# Tuning a nanobody against precorrin-2 dehydrogenase

The target was precorrin-2 dehydrogenase from Eubacteriales: MTSNERPEETGYFPLFIDLWKKKILVAGAGNIAARRIAVLAQFGADITVVAPEISETVRELSGRSQINILCKPYEPDCCKGMYMVLAATDNRELNAKICQDGHDEGAIVNNASDKIQCDFYFPGIVKRGADVIGVNAGGSSHGRARQLRERIEKL

The starting binder was this nanobody (VHH): QVQLQESGGGLVQAGGSLRLSCAASGSLYNPIALGWYRQAPGKLRELVAAITNYDRANYADSVKGRFTISRDNAKNTVYLQMNSLKAEDTAVYYCNAFILRGDELKDYWGQGTQVTVSS

Backbone model:
Amino acid sequence: MTSNERPEETGYFPLFIDLWKKKILVAGAGNIAARRIAVLAQFGADITVVAPEISETVRELSGRSQINILCKPYEPDCCKGMYMVLAATDNRELNAKICQDGHDEGAIVNNASDKIQCDFYFPGIVKRGADVIGVNAGGSSHGRARQLRERIEKL
Amino acid sequence: QVQLQESGGGLVQAGGSLRLSCAASGSLYNPIALGWYRQAPGKLRELVAAITNYDRANYADSVKGRFTISRDNAKNTVYLQMNSLKAEDTAVYYCNAFILRGDELKDYWGQGTQVTVSS
């Protein structure tokens, strides 16, 4: 029996954490990384992005937010001192290594390519000033979480 | 939606100062940043300054030390104080709101206000 997998219906317990001035590493600069950076930027985190190539979307975010860009390949030293590490590169093996390096440094990690290696689910967010609603549709599909968020945004 | 209305442009002598204002109205969206862009004739629109919803400011190198962006939440207004103006600062200045709405990053623009620096 494959007994180590969490039953789907257990879901993720929702927490609201204070990201103010917390150091966050985002590895990768594709569309997933850009969306997550934009969400995190609303909470005053000290965001560092590392990728060998930086997308125009990420550059536009960095010009208008407090985001540090390291235009280079990921190195394990990037995880030092980080509160949170998001592995969002297009390389599954690299993402797994980034997350292990993050754990070795005491960070909480999210692996965009492997749910099992995530300490937390990255939720859909509805934010109105200090009011925040997190949306989690079990992590099963982007479309369902988006539909829920859109319905809540209309309230 | 968000509506942005600039004011404070005009003609000013080199070395002078102007203060631009941008009144924002509309839905309660939480921008990632509010800002000012400018576009001179024959040039691309460029970022001048941006300020986050937690008051962190970024500036173009060409204006750093001369321009200051600020905001007043009670008046829902963003300001650009422009000191030590130079001829190269002549441009149409646009107010901008950069908003994450759902999954999309969107820019909202004002109509622009002309700043002309005479030498």

The site took in the target's helical stretches R35 to Q42 and T57 to R64, a strand from I125 to R128, and nearby R146 and R149. Numbering runs sequentially along each chain, without an antibody scheme. All structures and outcomes here were computed rather than measured. Each variant was built on and compared with the parent sequence, meaning the best design up to that point.

## 1. F98Y

The binder's F98, in CDR3, rested against target L61 and R64. The thing to know about F98Y is that it strengthened the predicted interaction, so it was kept. Y98 touched the same residues, and the contacts don't explain what the extra hydroxyl added.

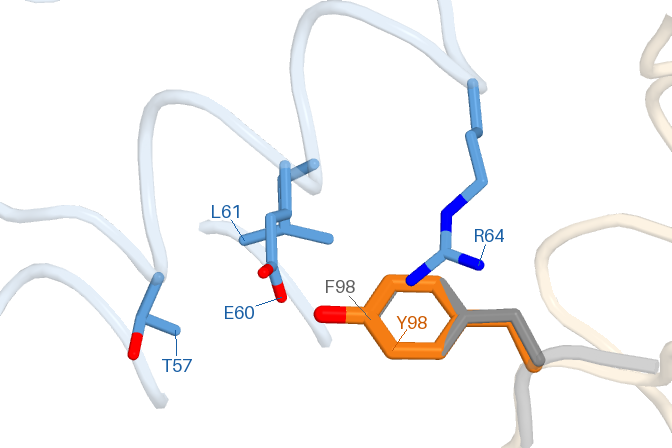
F98Y, with the old side chain in gray, the new one in orange, and target T57, E60, L61 and R64 in blue. In every panel, a dashed line is a polar contact in that particular model; a bond that most other predictions lack is treated as absent in the text.

## 2. D55G/L105P

D55 in CDR2 had no steady partner, while L105 in CDR3 lay against target A38 and L61. D55G/L105P is worth a look, because it improved modelled binding, and both changes were carried forward.

G55 had no steady partner either, and P105 met target T57 and L61. The binder's Y29 gained contacts with target V126 and R128, while its I32 lost target Q42 and its A33 lost target R64. Proline may have steadied CDR3, or glycine eased a turn in CDR2, but this variant couldn't separate the two.

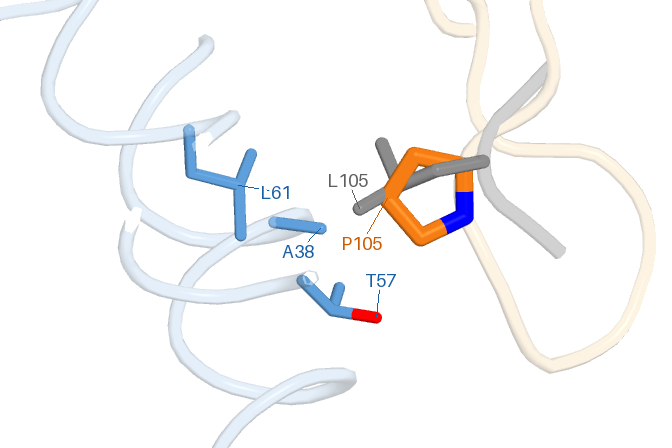
L105P with target A38, T57 and L61.

## 3. P31L

P31 in CDR1 only grazed target Q42 and K127. Applied to the parent sequence, P31L favored predicted binding and was retained. L31 merely brushed Q42. The binder's Y29 lost its hydrogen bond to target R128 and its contact with E153, and binder T52 left target S65, so the contacts don't account for the gain.

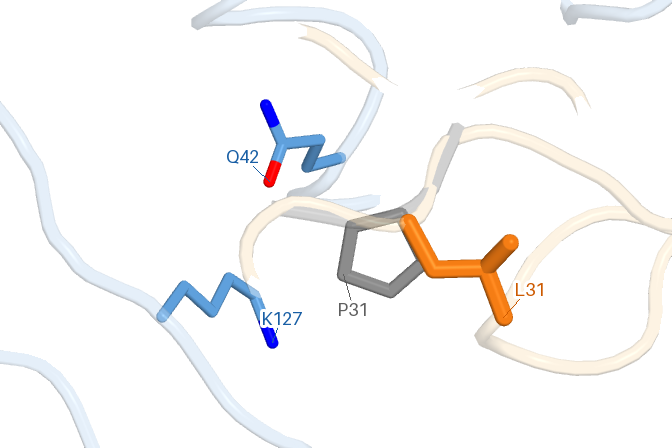
P31L beside target Q42 and K127.

## 4. D107W

D107 in CDR3 formed a salt bridge with target R64. D107W likely disfavored complex formation, going by the prediction, and was dropped. W107 lay against target E60 and R64, and binder Y98 gained a hydrogen bond to E60. However, binder I32 and A50 lost target L61 and R64, respectively. Aromatic bulk was probably a poor trade for the charge pair.

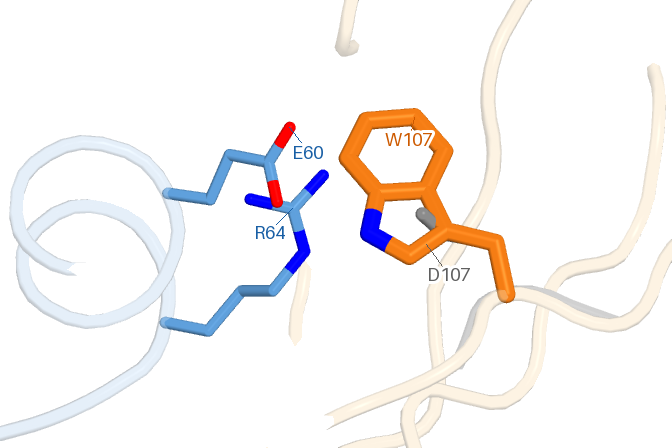
D107W with target E60 and R64.

## 5. G26N

G26 in CDR1 had only a glancing contact with target R128. With G26N, computed target engagement was comparable to the parent sequence, which stayed as it was. N26 hardly reached R128 either, suggesting a position too peripheral for this change to matter.

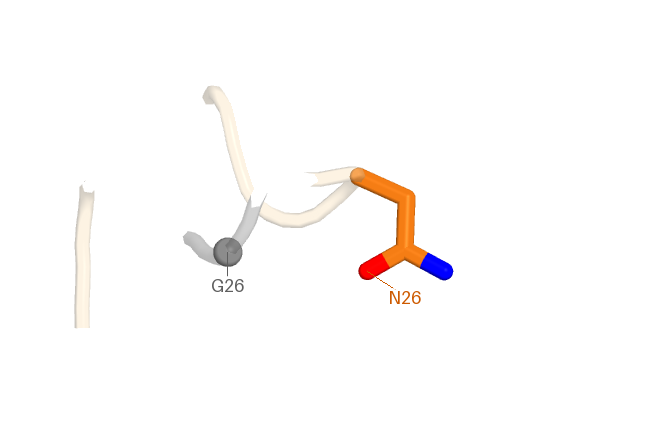
G26N, with the old binder laid onto the new pose and no target residue close enough to draw.

## 6. Y98W

The binder's Y98 sat against target L61 and R64. The thing to know about Y98W is that it weakened the modelled interaction, so tyrosine stayed. W98 kept both partners and added target E60, but binder I32 and P105 both lost L61. Despite some new contacts elsewhere, the larger ring may have crowded its neighbors off that leucine.

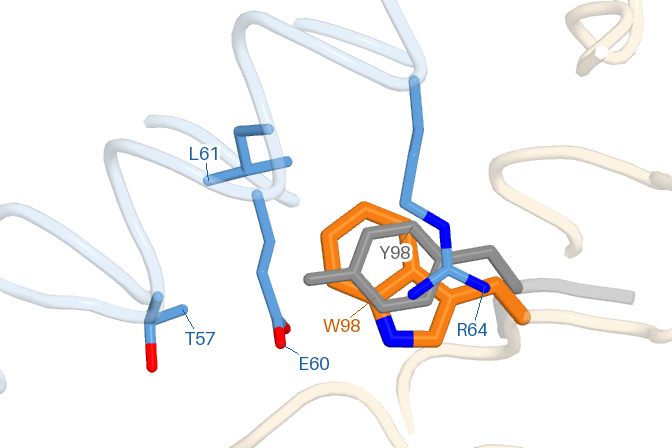
Y98W among target T57, E60, L61 and R64.

## 7. Y98K

Here lysine replaced the same ring over target L61 and R64. Y98K is worth a look, because it severely impaired predicted binding, and it was discarded. K98 made a salt bridge with target E60, but lost L61 and put a positive charge beside R64. Repulsion and the missing ring probably outweighed the new bridge.

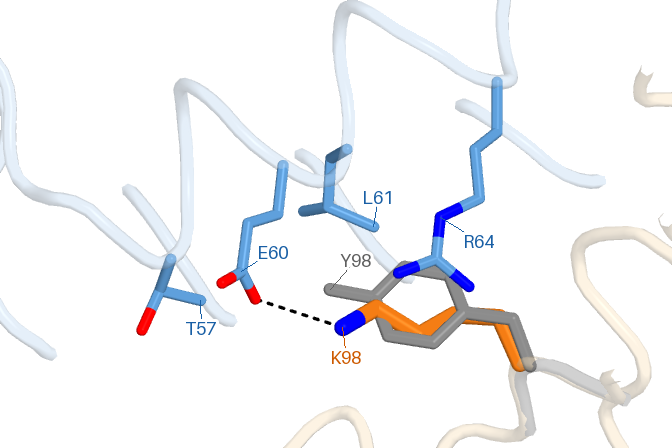
Y98K among target T57, E60, L61 and R64.

## 8. N96K/D103W

In CDR3, N96 hydrogen-bonded to target R64, while D103 touched target R35 and formed a salt bridge with R146. Applied to the parent sequence, N96K/D103W strongly disfavored computed binding, and neither change was kept.

The complex couldn't be modelled reliably, so there were no new contacts to read. A lysine near R64 and the loss of an acid among arginines are both plausible causes, but neither change was tested alone.

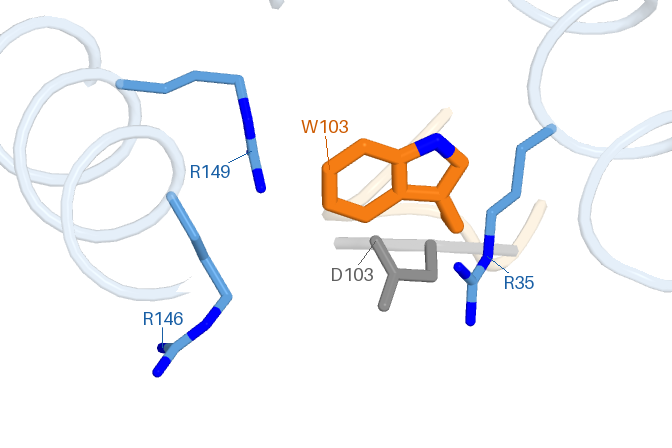
D103W with target R35, R146 and R149.

## 9. R56A

R56 in CDR2 touched target Q66 and hydrogen-bonded to it. R56A likely favored complex formation, by the prediction, and joined the parent sequence. A56 still touched Q66, while binder N58 now hydrogen-bonded to it and reached target G63. Trimming the long, charged side chain may have let N58 settle against the target.

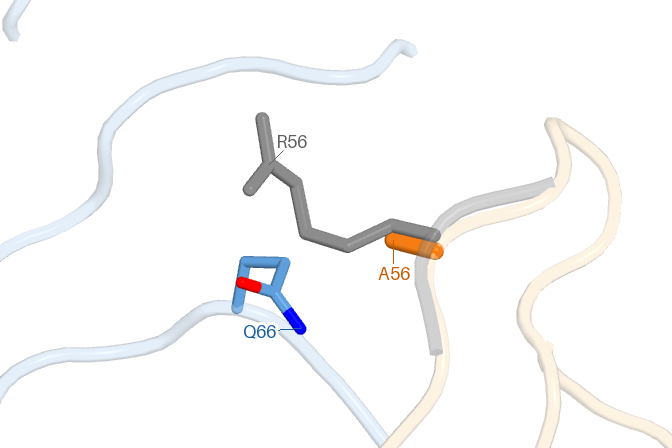
R56A next to target Q66.

## 10. D103P

The binder's D103 now lay against target R35 and formed salt bridges with both R35 and R146. With D103P, predicted target engagement was about level with the parent sequence, so aspartate stayed. P103 only skimmed R35, but binder L100 gained contact with that arginine, and the backbone of binder G102 hydrogen-bonded to it. These contacts may have offset the lost bridges.

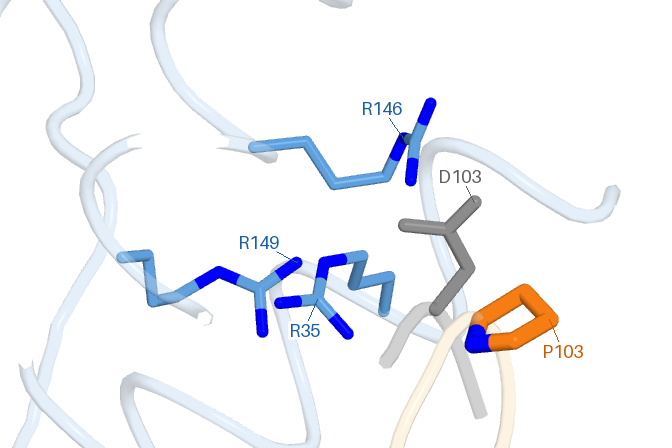
D103P with target R35, R146 and R149.

## 11. N53Q/N58G

In CDR2, N53 touched target Q42 and hydrogen-bonded to its backbone, while N58 touched target G63 and bonded to Q66. The thing to know about N53Q/N58G is that it weakened the computed interaction, and the pair was dropped.

Q53 bonded to the backbone of target G129 instead, and G58 had no steady contact. The binder's Y54 traded target Q42 for a hydrogen bond to the A41 backbone. Losing either asparagine, or both, could have caused the decline.

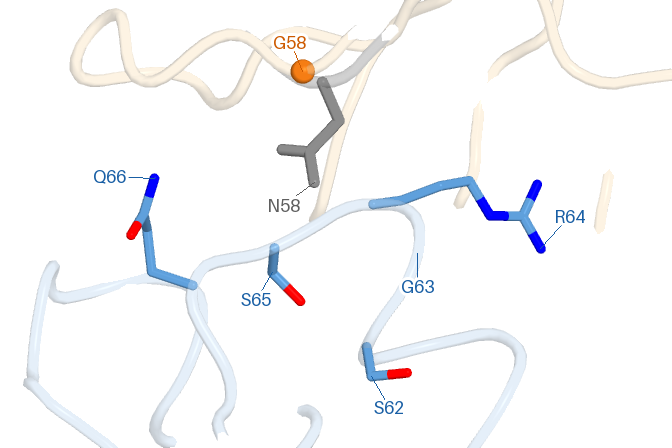
N58G alongside target S62 through Q66.

## 12. L100I

L100 in CDR3 covered target A38 and V39. L100I is worth a look, because it didn't appreciably move predicted binding, and leucine stayed. I100 covered the same pair, although binder P105 lost target L61. This small hydrophobic patch seemed to accept either shape.

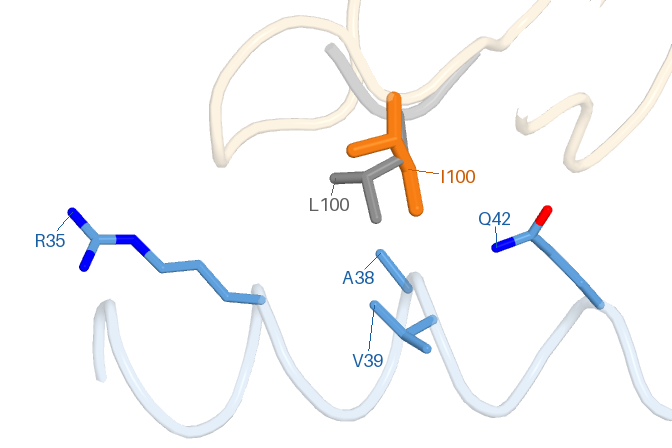
L100I with target R35, A38, V39 and Q42.

## 13. P105Q

The binder's P105 nestled against target T57 and L61. Applied to the parent sequence, P105Q disfavored modelled binding and was set aside. Q105 hydrogen-bonded to the backbone of target A34 and touched A38 and L61. Like the original leucine, it missed T57, which suggests that proline's fit there, or its rigidity, was useful.

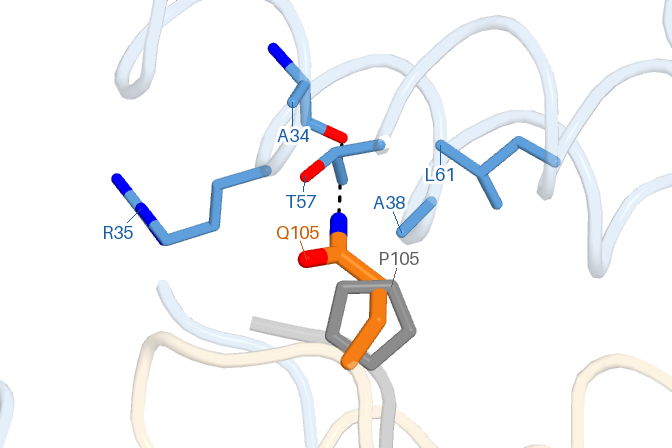
P105Q with target A34, R35, A38, T57 and L61.

## 14. Y29D/A33D

In CDR1, Y29 lay across target V126 and R128, while A33 scarcely reached target R64. Y29D/A33D was predicted to disfavor complex formation heavily, and was not kept.

D29 formed a salt bridge with R128, as did D33 with R64. However, position 29 lost V126, and binder I32, A50 and A56 lost target L61, R64 and Q66, respectively. The bridges may not have repaid the lost packing and the cost of stripping water from the acids. Neither change can be blamed alone.

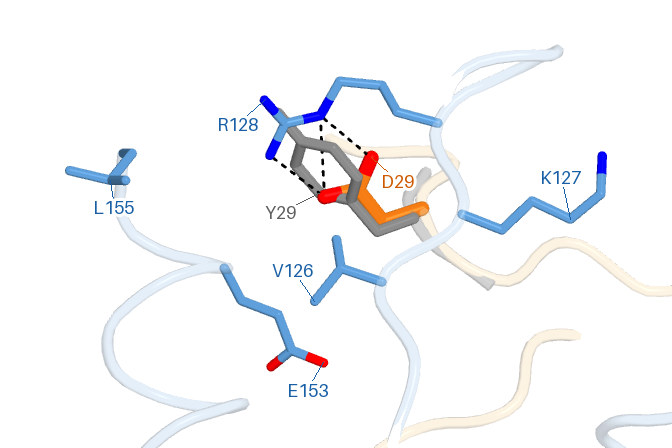
Y29D with target V126, K127, R128, E153 and L155.

## 15. Y29W

This variant put tryptophan where binder Y29 met target V126 and R128. With Y29W, computed target engagement was comparable to the parent sequence, which kept its tyrosine. W29 held both contacts and added target K127, so the strand apparently had room for a bigger ring without rewarding it.

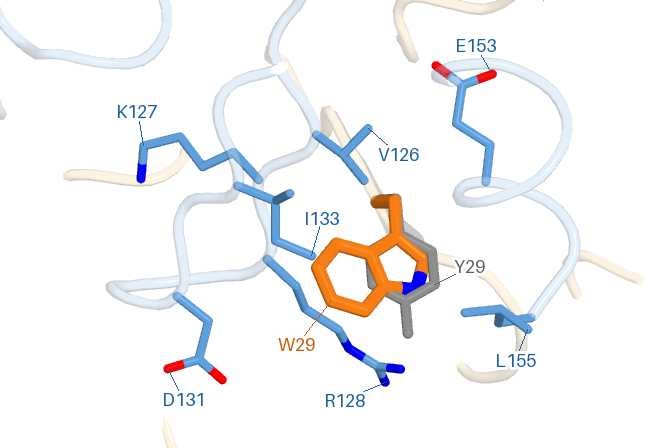
Y29W with target V126, K127, R128 and their neighbors.

## 16. Y29H

Histidine replaced the same tyrosine over target V126 and R128. The thing to know about Y29H is that it left the predicted interaction essentially alone, and it wasn't adopted. H29 kept V126 and swapped R128 for target E153, while binder D103 lost its bridge to target R146. A ring against V126 may have been enough.

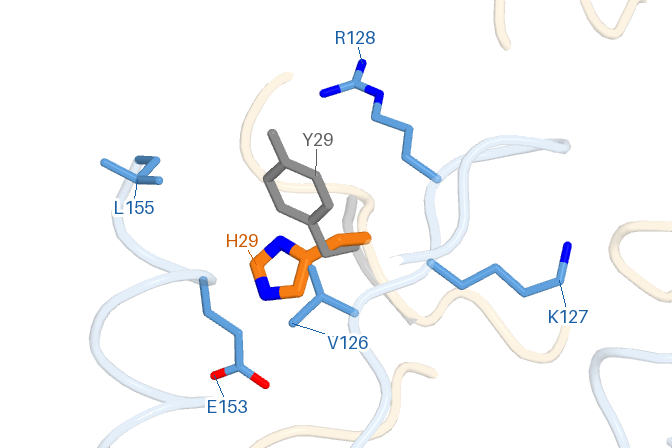
Y29H with target V126, K127, R128, E153 and L155.

## What this target wants

The best design carried P31L/D55G/R56A/F98Y/L105P and was predicted to bind far better than the starting nanobody: QVQLQESGGGLVQAGGSLRLSCAASGSLYNLIALGWYRQAPGKLRELVAAITNYGAANYADSVKGRFTISRDNAKNTVYLQMNSLKAEDTAVYYCNAYILRGDEPKDYWGQGTQVTVSS

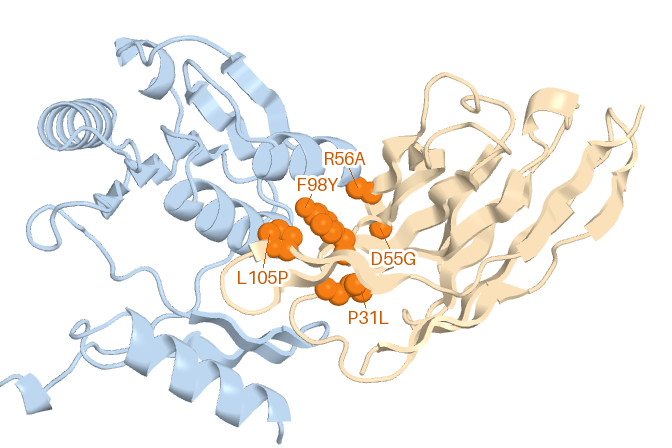
The final complex, with the target in pale blue, the binder in pale orange, and side chains that differ from the start as orange spheres.

The modelled interface centered on target R64 and L61. The binder surrounded R64 with a salt bridge from D107, hydrogen bonds from Y37 and N96, and packing from A50 and Y98, while its I32, Y98 and P105 covered L61. Here the predictions favored tyrosine at 98 over phenylalanine, tryptophan and especially lysine, aspartate over tryptophan at 107, and proline over glutamine at 105.

Further out, they accepted leucine or isoleucine at binder position 100 against target A38 and V39. At binder position 29 they accepted tyrosine, tryptophan or histidine against target V126, next to the hydrogen bonds from binder N30 to the strand's backbone. Binder position 103 could be aspartate or proline, with CDR3 holding target R35 either way. In CDR2, where Y54 lay against target W20, Q42 and G44, the predictions favored a small side chain at 56 and keeping N53 and N58 together.

They argued against positive charge beside target R64, extra bulk around L61 and R64, and giving up packing to gain salt bridges.